Interviewer: The target is Niemann-Pick type C2 sterol transporter 3 from Nematostella vectensis: MLVPSSTKTIKYRDCGSQEGEIVGMDISPCDSEPCVLKRGTSVDGSLTFIPHEDLKRAKLSAHAIIDKLPLPLPIPSDACQGYGLSCPVDSGVKSMFKIHQAIESEFPVGNLTLKAAVTDSDTSQVVFCFEVDLEIA

The starting minibinder is: GEEEEEANKMLRALYVFLRMFFRALRERENGDEDGFDDYYRIQIAFIISVIREFIERNPEKAGEVLRVFIEAFRNA

This is the structural model for those sequences.
């Protein structure tokens, strides 16, 4: 029997969303929590949110927290390019932030926490911030 | 032991993250005046502080950290 690929709505911790609210987060493939992300494969994530202000320019930051040390991820920081957002995003409009990420074959197995935030470049306020626990296998 | 296993796990993570950053820097053939360049400089400086803390906790592994740094740069 083939193991079906499935999308899972996952639990997260809000870490300081100010200028927006997170509606939900999905990861694919994922069939457990924490999601088990297999090395040498790719994962798709999406975050649905509602901005509270018009969002014209935004910056993404992300860290993988391993053994309590936050390791920054070297991903493109312009949240308006390549993540499915059409900036400017109007206030109150439910929007989806998307990422496709390859899991390095040499990455250490075990638990980690992904912490990511999008900050409005014009106001310096955090649009959304989340932490999600993941397992690498 | 478990302490050795956790230290080796962190060394592998450092290798992967450093290689990713060096690769990103190499692939940025555009001008250096972009705020994007400052972002990467800040993140590399942060990684160096993580390395410093790791060496403080695992002084016998300082040579391995140097090897990891060199290999990450070479393989970027």
């Amino acid at each position: 029997m083939l193991v079906p690929s499935s999308t899972k709505t996952i639990k997260y911790r809000d870490c300081g969303s100010q200028e927006g609210e997170i509606v939900g987060m999905d990861i694919s493939p994922c069939d457990s929590e924490p999601c088990v992300l297999k090395r040498g494969t790719s994962v798709d994530g999406s975050l649905t949110f509602i901005p509270h202000e018009d969002l014209k320019r935004a910056k993404l930051s992300a860290h993988a927290i391993i053994d309590k040390l936050p390791l920054p991820l070297p991903i493109p920081s312009d949240a308006c390019q390549g993540y499915g957002l059409s900036c400017p995003v109007d206030s109150g409009v439910k929007s989806m932030f998307k990422i496709h990420q390859a899991i390095e074959s040499e990455f250490p197995v075990g638990n980690l926490t992904l912490k990511a935030a999008v900050t409005d470049s014009d106001t310096s306020q955090v649009v959304f911030c989340f932490e999600v626990d993941l397992e690498i296998a | 032991g478990e302490e050795e296993e956790e230290a080796n796990k962190m060394l592998r993570a450092l290798y992967v993250f450093l290689r990713m950053f060096f690769r990103a820097l190499r692939e940025r053939e555009n001008g250096d005046e972009d705020g994007f360049d400052d972002y990467y400089r800040i993140q590399i400086a942060f990684i160096i502080s993580v390395i410093r803390e790791f060496i403080e906790r695992n002084p016998e592994k300082a040579g391995e950290v140097l090897r990891v740094f060199i290999e990450a740069f070479r393989n970027a």

Designer: All structures and binding outcomes here are computed predictions, not laboratory measurements.

Interviewer: Is binding preserved, improved or reduced by the binder changes M20D in helix 1 and F36E in helix 2?

Designer: The starting design has no reliable pose, so the old contacts are unknown. Predicted binding is reduced, and the pose stays uncertain.

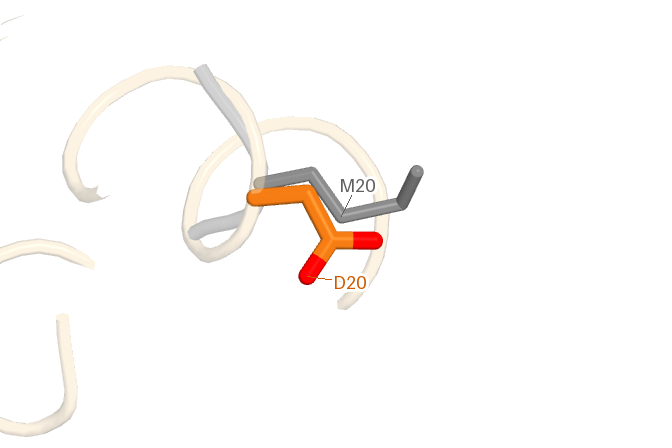
M20D, with the old binder overlaid on the new pose and no target residue near enough to draw; close-ups show old side chains gray, new ones orange and target residues blue. Dashes in these pictures mark polar contacts in a single prediction; a bond that most other predictions lack is treated as absent in the text.

Interviewer: How would you classify R19F, in helix 1?

Designer: R19 has no dependable contacts, and modelled binding decreases. Without a settled pose, the reason is unclear.

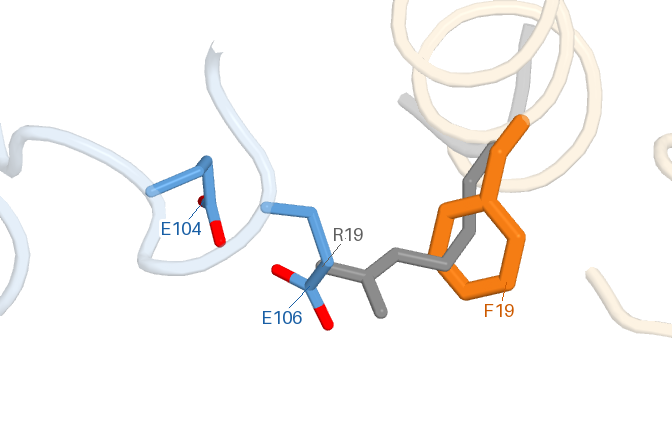
R19F with target E104 and E106.

Interviewer: Do A13Q and F21A, both in helix 1, improve or worsen binding?

Designer: Their original partners are unknown too. They worsen predicted binding, again with no trustworthy pose to explain it.

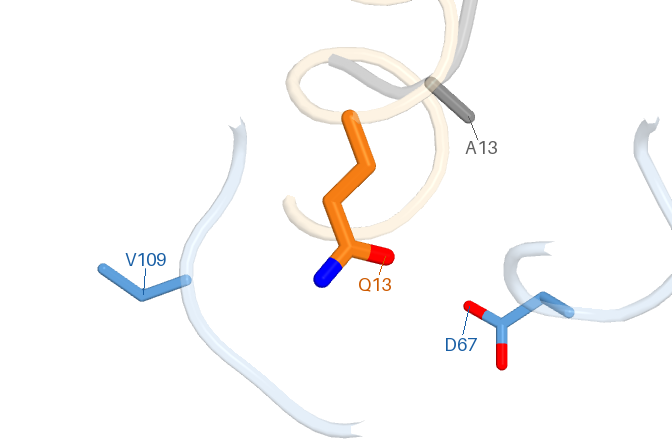
A13Q with target D67 and V109, the old binder overlaid on the new pose.

Interviewer: How does F46E, in helix 2, compare with the start?

Designer: F46 has no assignable contacts. The variant far outperforms the start in prediction and becomes the working design. A pose emerges, with E46 hydrogen-bonding to target H63 and resting against it and P72. A polar partner for that histidine probably helps fix the binder's position.

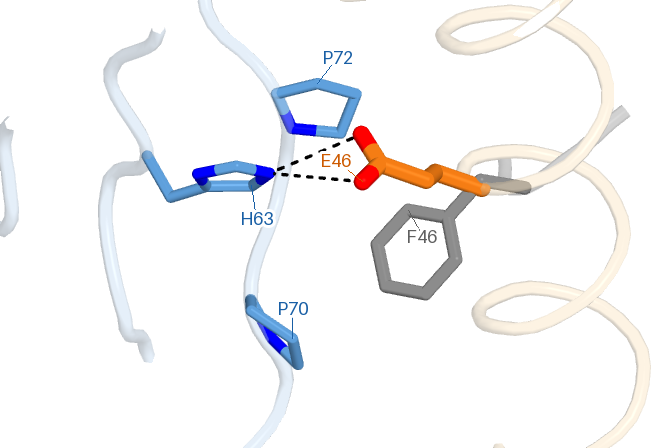
F46E with target H63, P70 and P72.

Interviewer: Does adding E6R and M10A in helix 1 outperform the working design?

Designer: E6 sits near the similarly charged target D67, and M10 lies against target I66, L69 and L71. No, they are predicted to perform alike, so neither change stays. R6 forms a salt bridge with D67, while A10 only grazes D67 and L69. Better charge pairing may offset lost packing.

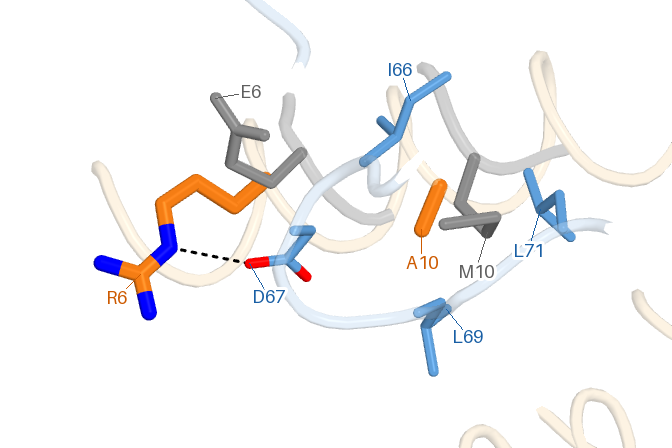
M10A and E6R with target I66, D67, L69 and L71.

Interviewer: Is binding preserved, improved or reduced after A13F and E46M?

Designer: A13 touches target P108, and E46 engages target H63 and P72. Predicted binding is greatly reduced, and no reliable pose remains. Methionine cannot replace glutamate's hydrogen bond, and phenylalanine may be too bulky; either could be responsible.

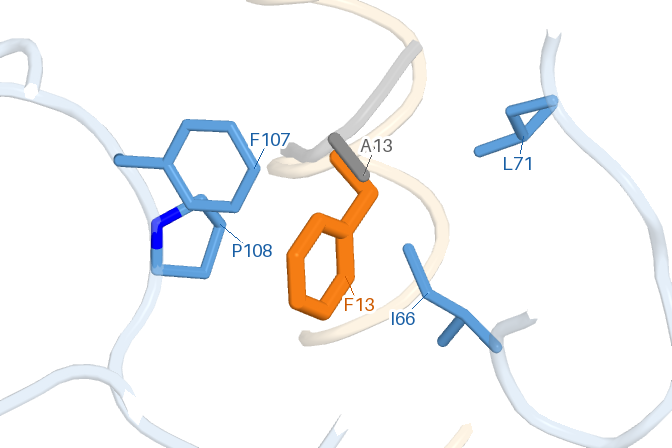
A13F with target I66, L71, F107 and P108.

Interviewer: How would you classify A13L with Q43R?

Designer: A13 touches target P108, while Q43, in helix 2, hydrogen-bonds to the backbone of target L73. Modelled binding increases, and both changes join the working design. The pose shifts: L13 reaches target I66, L71 and P108, and R43 lies against target H63 and P72. Binder K9 gains a salt bridge to target D67 while losing other contacts, and binder F17 and M20 gain packing. Leucine plausibly fills a hydrophobic patch, though this pair cannot separate the contributions.

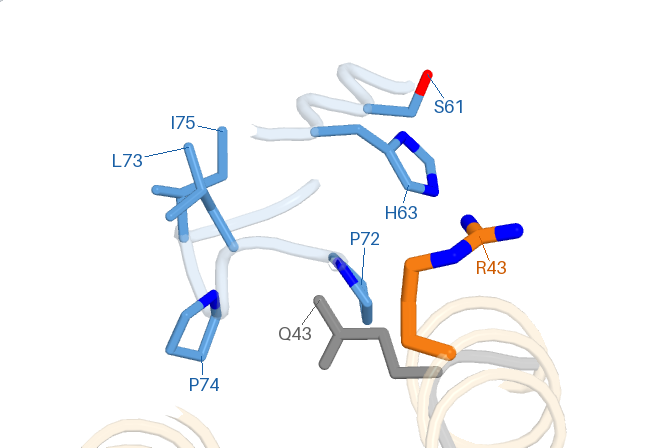
Q43R with target S61, H63 and P72 through I75.

Interviewer: Does F21Y improve or worsen binding?

Designer: F21 rests on target P74. The change worsens predicted binding. Y21 hydrogen-bonds to the backbone of target P72 and L73, but binder F17, Y40 and R43 lose contacts. Accommodating the hydroxyl may disturb the surrounding fit.

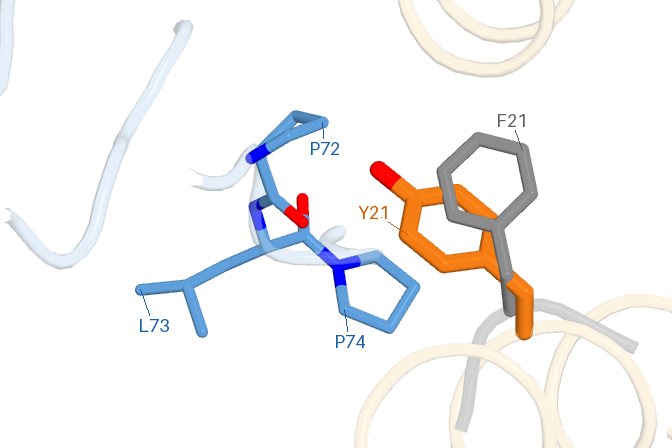
F21Y with target P72, L73 and P74.

Interviewer: How does L13A with V16N compare with the working design?

Designer: L13 contacts target I66, L71 and P108; V16, a helical turn along, contacts target E106 and P108. Predicted affinity falls far short, and the pose becomes uncertain. Stripping hydrophobic surface from helix 1 probably undermines docking.

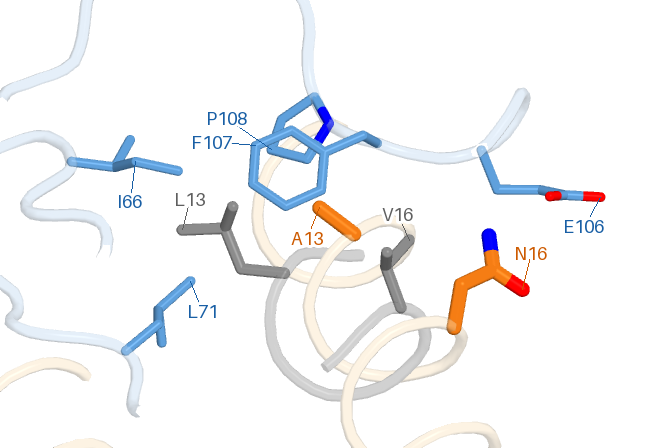
L13A and V16N with target I66, L71 and E106 through P108.

Interviewer: Does V16A with F17Q outperform the working design?

Designer: V16 meets target E106 and P108, while F17 nestles among target A64, I66, L71, P72, L73 and F107. No, it is predicted to underperform badly, without a dependable pose. Losing the aromatic ring is a likely cause, but V16A may contribute.

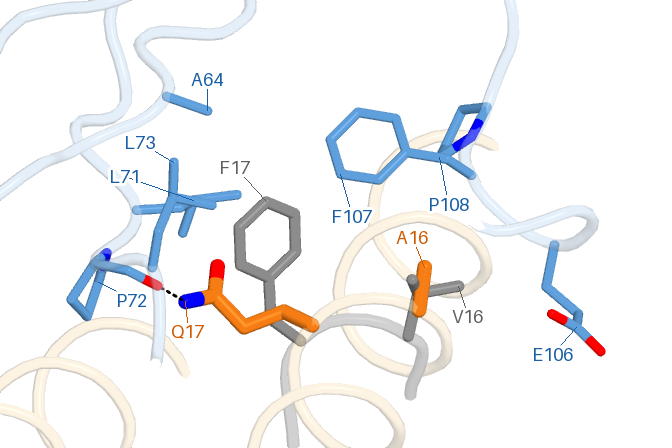
F17Q and V16A with target A64, L71 through L73 and E106 through P108.

Interviewer: Is binding preserved, improved or reduced with E46T and I47M?

Designer: E46 hydrogen-bonds to target H63, and its neighbour I47 touches target P72. Modelled binding is sharply reduced. Both new residues touch P72, but the hydrogen bond disappears. Threonine may be too short to reach, although its effect is not isolated.

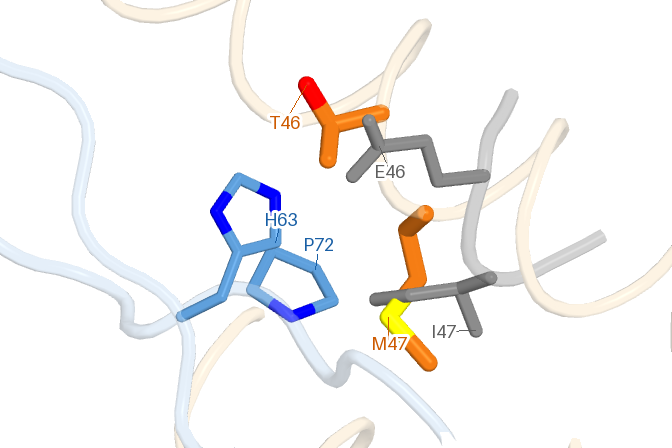
E46T and I47M with target H63 and P72.

Interviewer: How would you classify V16P?

Designer: V16 sits against target E106 and P108. Predicted binding decreases greatly. Proline retains only P108, and binder R19 loses its salt bridge to target E104. Lacking a backbone amide hydrogen, proline probably distorts helix 1.

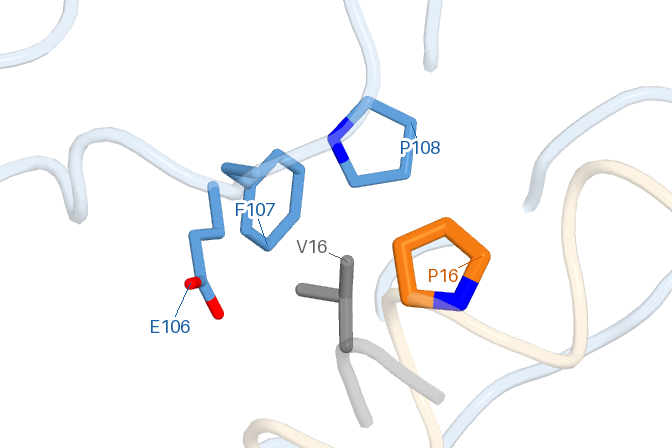
V16P with target E106, F107 and P108.

Interviewer: Does L13A alone improve or worsen binding?

Designer: L13 spans target I66, L71 and P108. The change worsens computed binding. Alanine reaches only P108, and binder K9, F17 and M20 lose the contacts they gained earlier, though others form. This suggests that leucine's reach itself supports the fit.

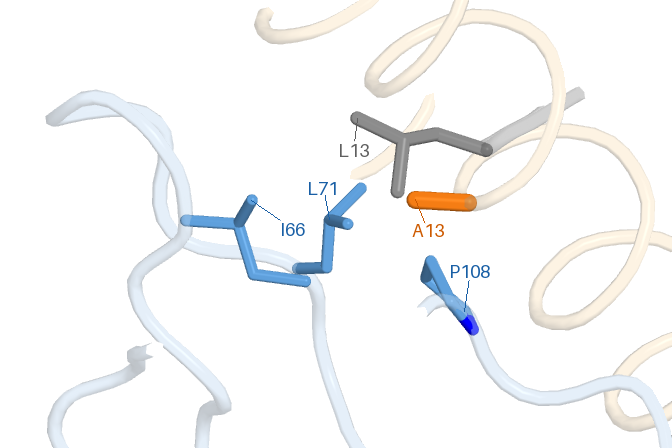
L13A with target I66, L71 and P108.

Interviewer: How does F21L with R43K compare?

Designer: F21 touches target P74, and R43 touches target H63 and P72. Expected affinity falls far short of the working design. L21 keeps P74 and K43 keeps only P72, a small contact difference that does not explain so large a drop.

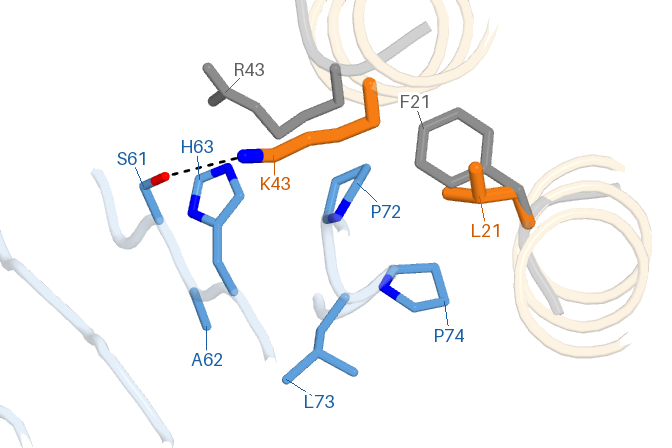
R43K and F21L with target S61 through H63 and P72 through P74.

Interviewer: Does Y15R with R23H, in helix 1, outperform the working design?

Designer: Y15 just brushes target E106, while R23 forms a salt bridge with target E104. No, it underperforms in prediction. R15 pairs with E106, but H23 makes no lasting contact. The new bridge may not compensate for the lost one.

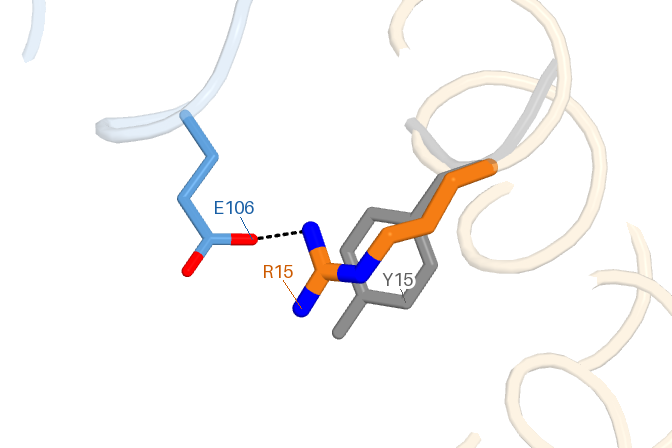
Y15R with target E106.

Interviewer: Is binding preserved, improved or reduced by Y39S and Y40I, in helix 2?

Designer: Y39 contacts target S61 and S77; Y40 touches target P74 and hydrogen-bonds to the I75 backbone. Predicted binding is about preserved, and the working design stands. S39 hydrogen-bonds to S77, while I40 has no stable contact. Neither tyrosine seems essential, though serine's bond may compensate.

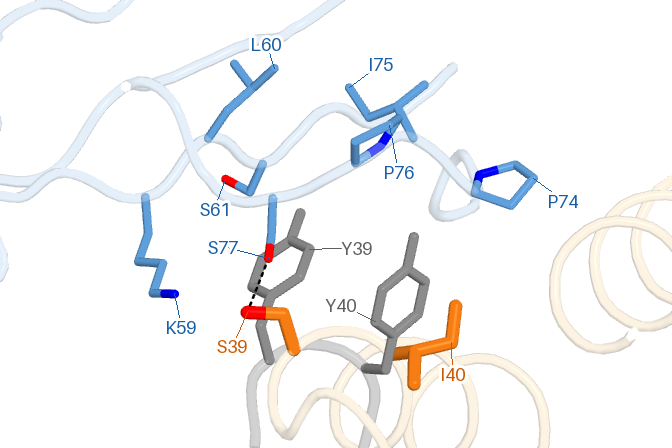
Y39S and Y40I with target K59 through S61 and P74 through S77.

Interviewer: How would you classify E2R with Y40L?

Designer: E2, early in helix 1, has no persistent target contact; Y40 engages target P74 and I75. Predicted binding increases, and both changes are kept. R2 also lacks a steady partner. L40 keeps P74 without the backbone bond, and binder R43 loses target H63. These contacts do not explain the gain. Leucine may suit the nonpolar proline surface, or the added positive charge may help.

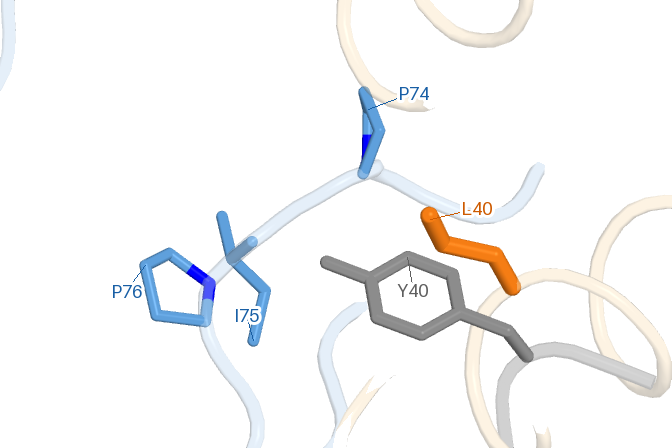
Y40L with target P74, I75 and P76.

Interviewer: Which design is best overall?

Designer: The one carrying E2R, A13L, Y40L, Q43R and F46E, predicted to bind far better than the start, with a confident interface: GREEEEANKMLRLLYVFLRMFFRALRERENGDEDGFDDYLRIRIAEIISVIREFIERNPEKAGEVLRVFIEAFRNA

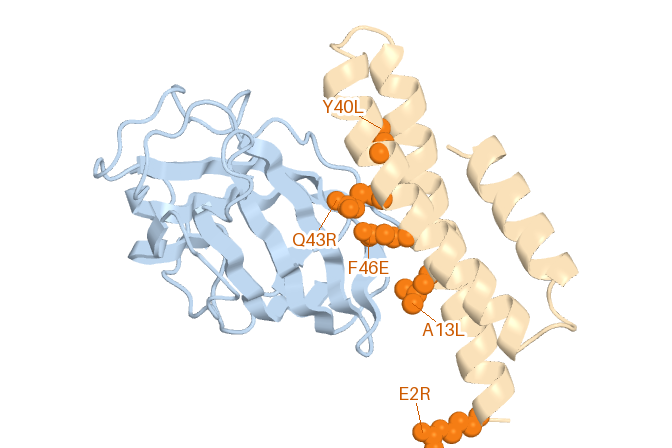
The final complex, with the target pale blue, the binder pale orange and side chains that differ from the start as orange spheres.

Interviewer: What does this target want from a binder?

Designer: The predictions favor a hydrophobic face over target I66, L69, L71 through P74, F107 and P108. On the binder, aromatic F17 is central, flanked by a leucine at 13, V16, M20 and a phenylalanine at 21. M10, F36, Y39, L40, I47 and V50 extend that face, with R43 lying against target P72.

Around it, they favor a glutamate at binder position 46 to hydrogen-bond with target H63, and arginines at 19 and 23 facing the target's acidic E104 and E106 loop. They disfavor proline at 16, alanine at 13 and an added hydroxyl at 21. Paired changes also caution against making 16 or 17 polar, replacing E46 or R23, or combining F21L with R43K. A new hydrogen bond or salt bridge does not by itself ensure better predicted binding.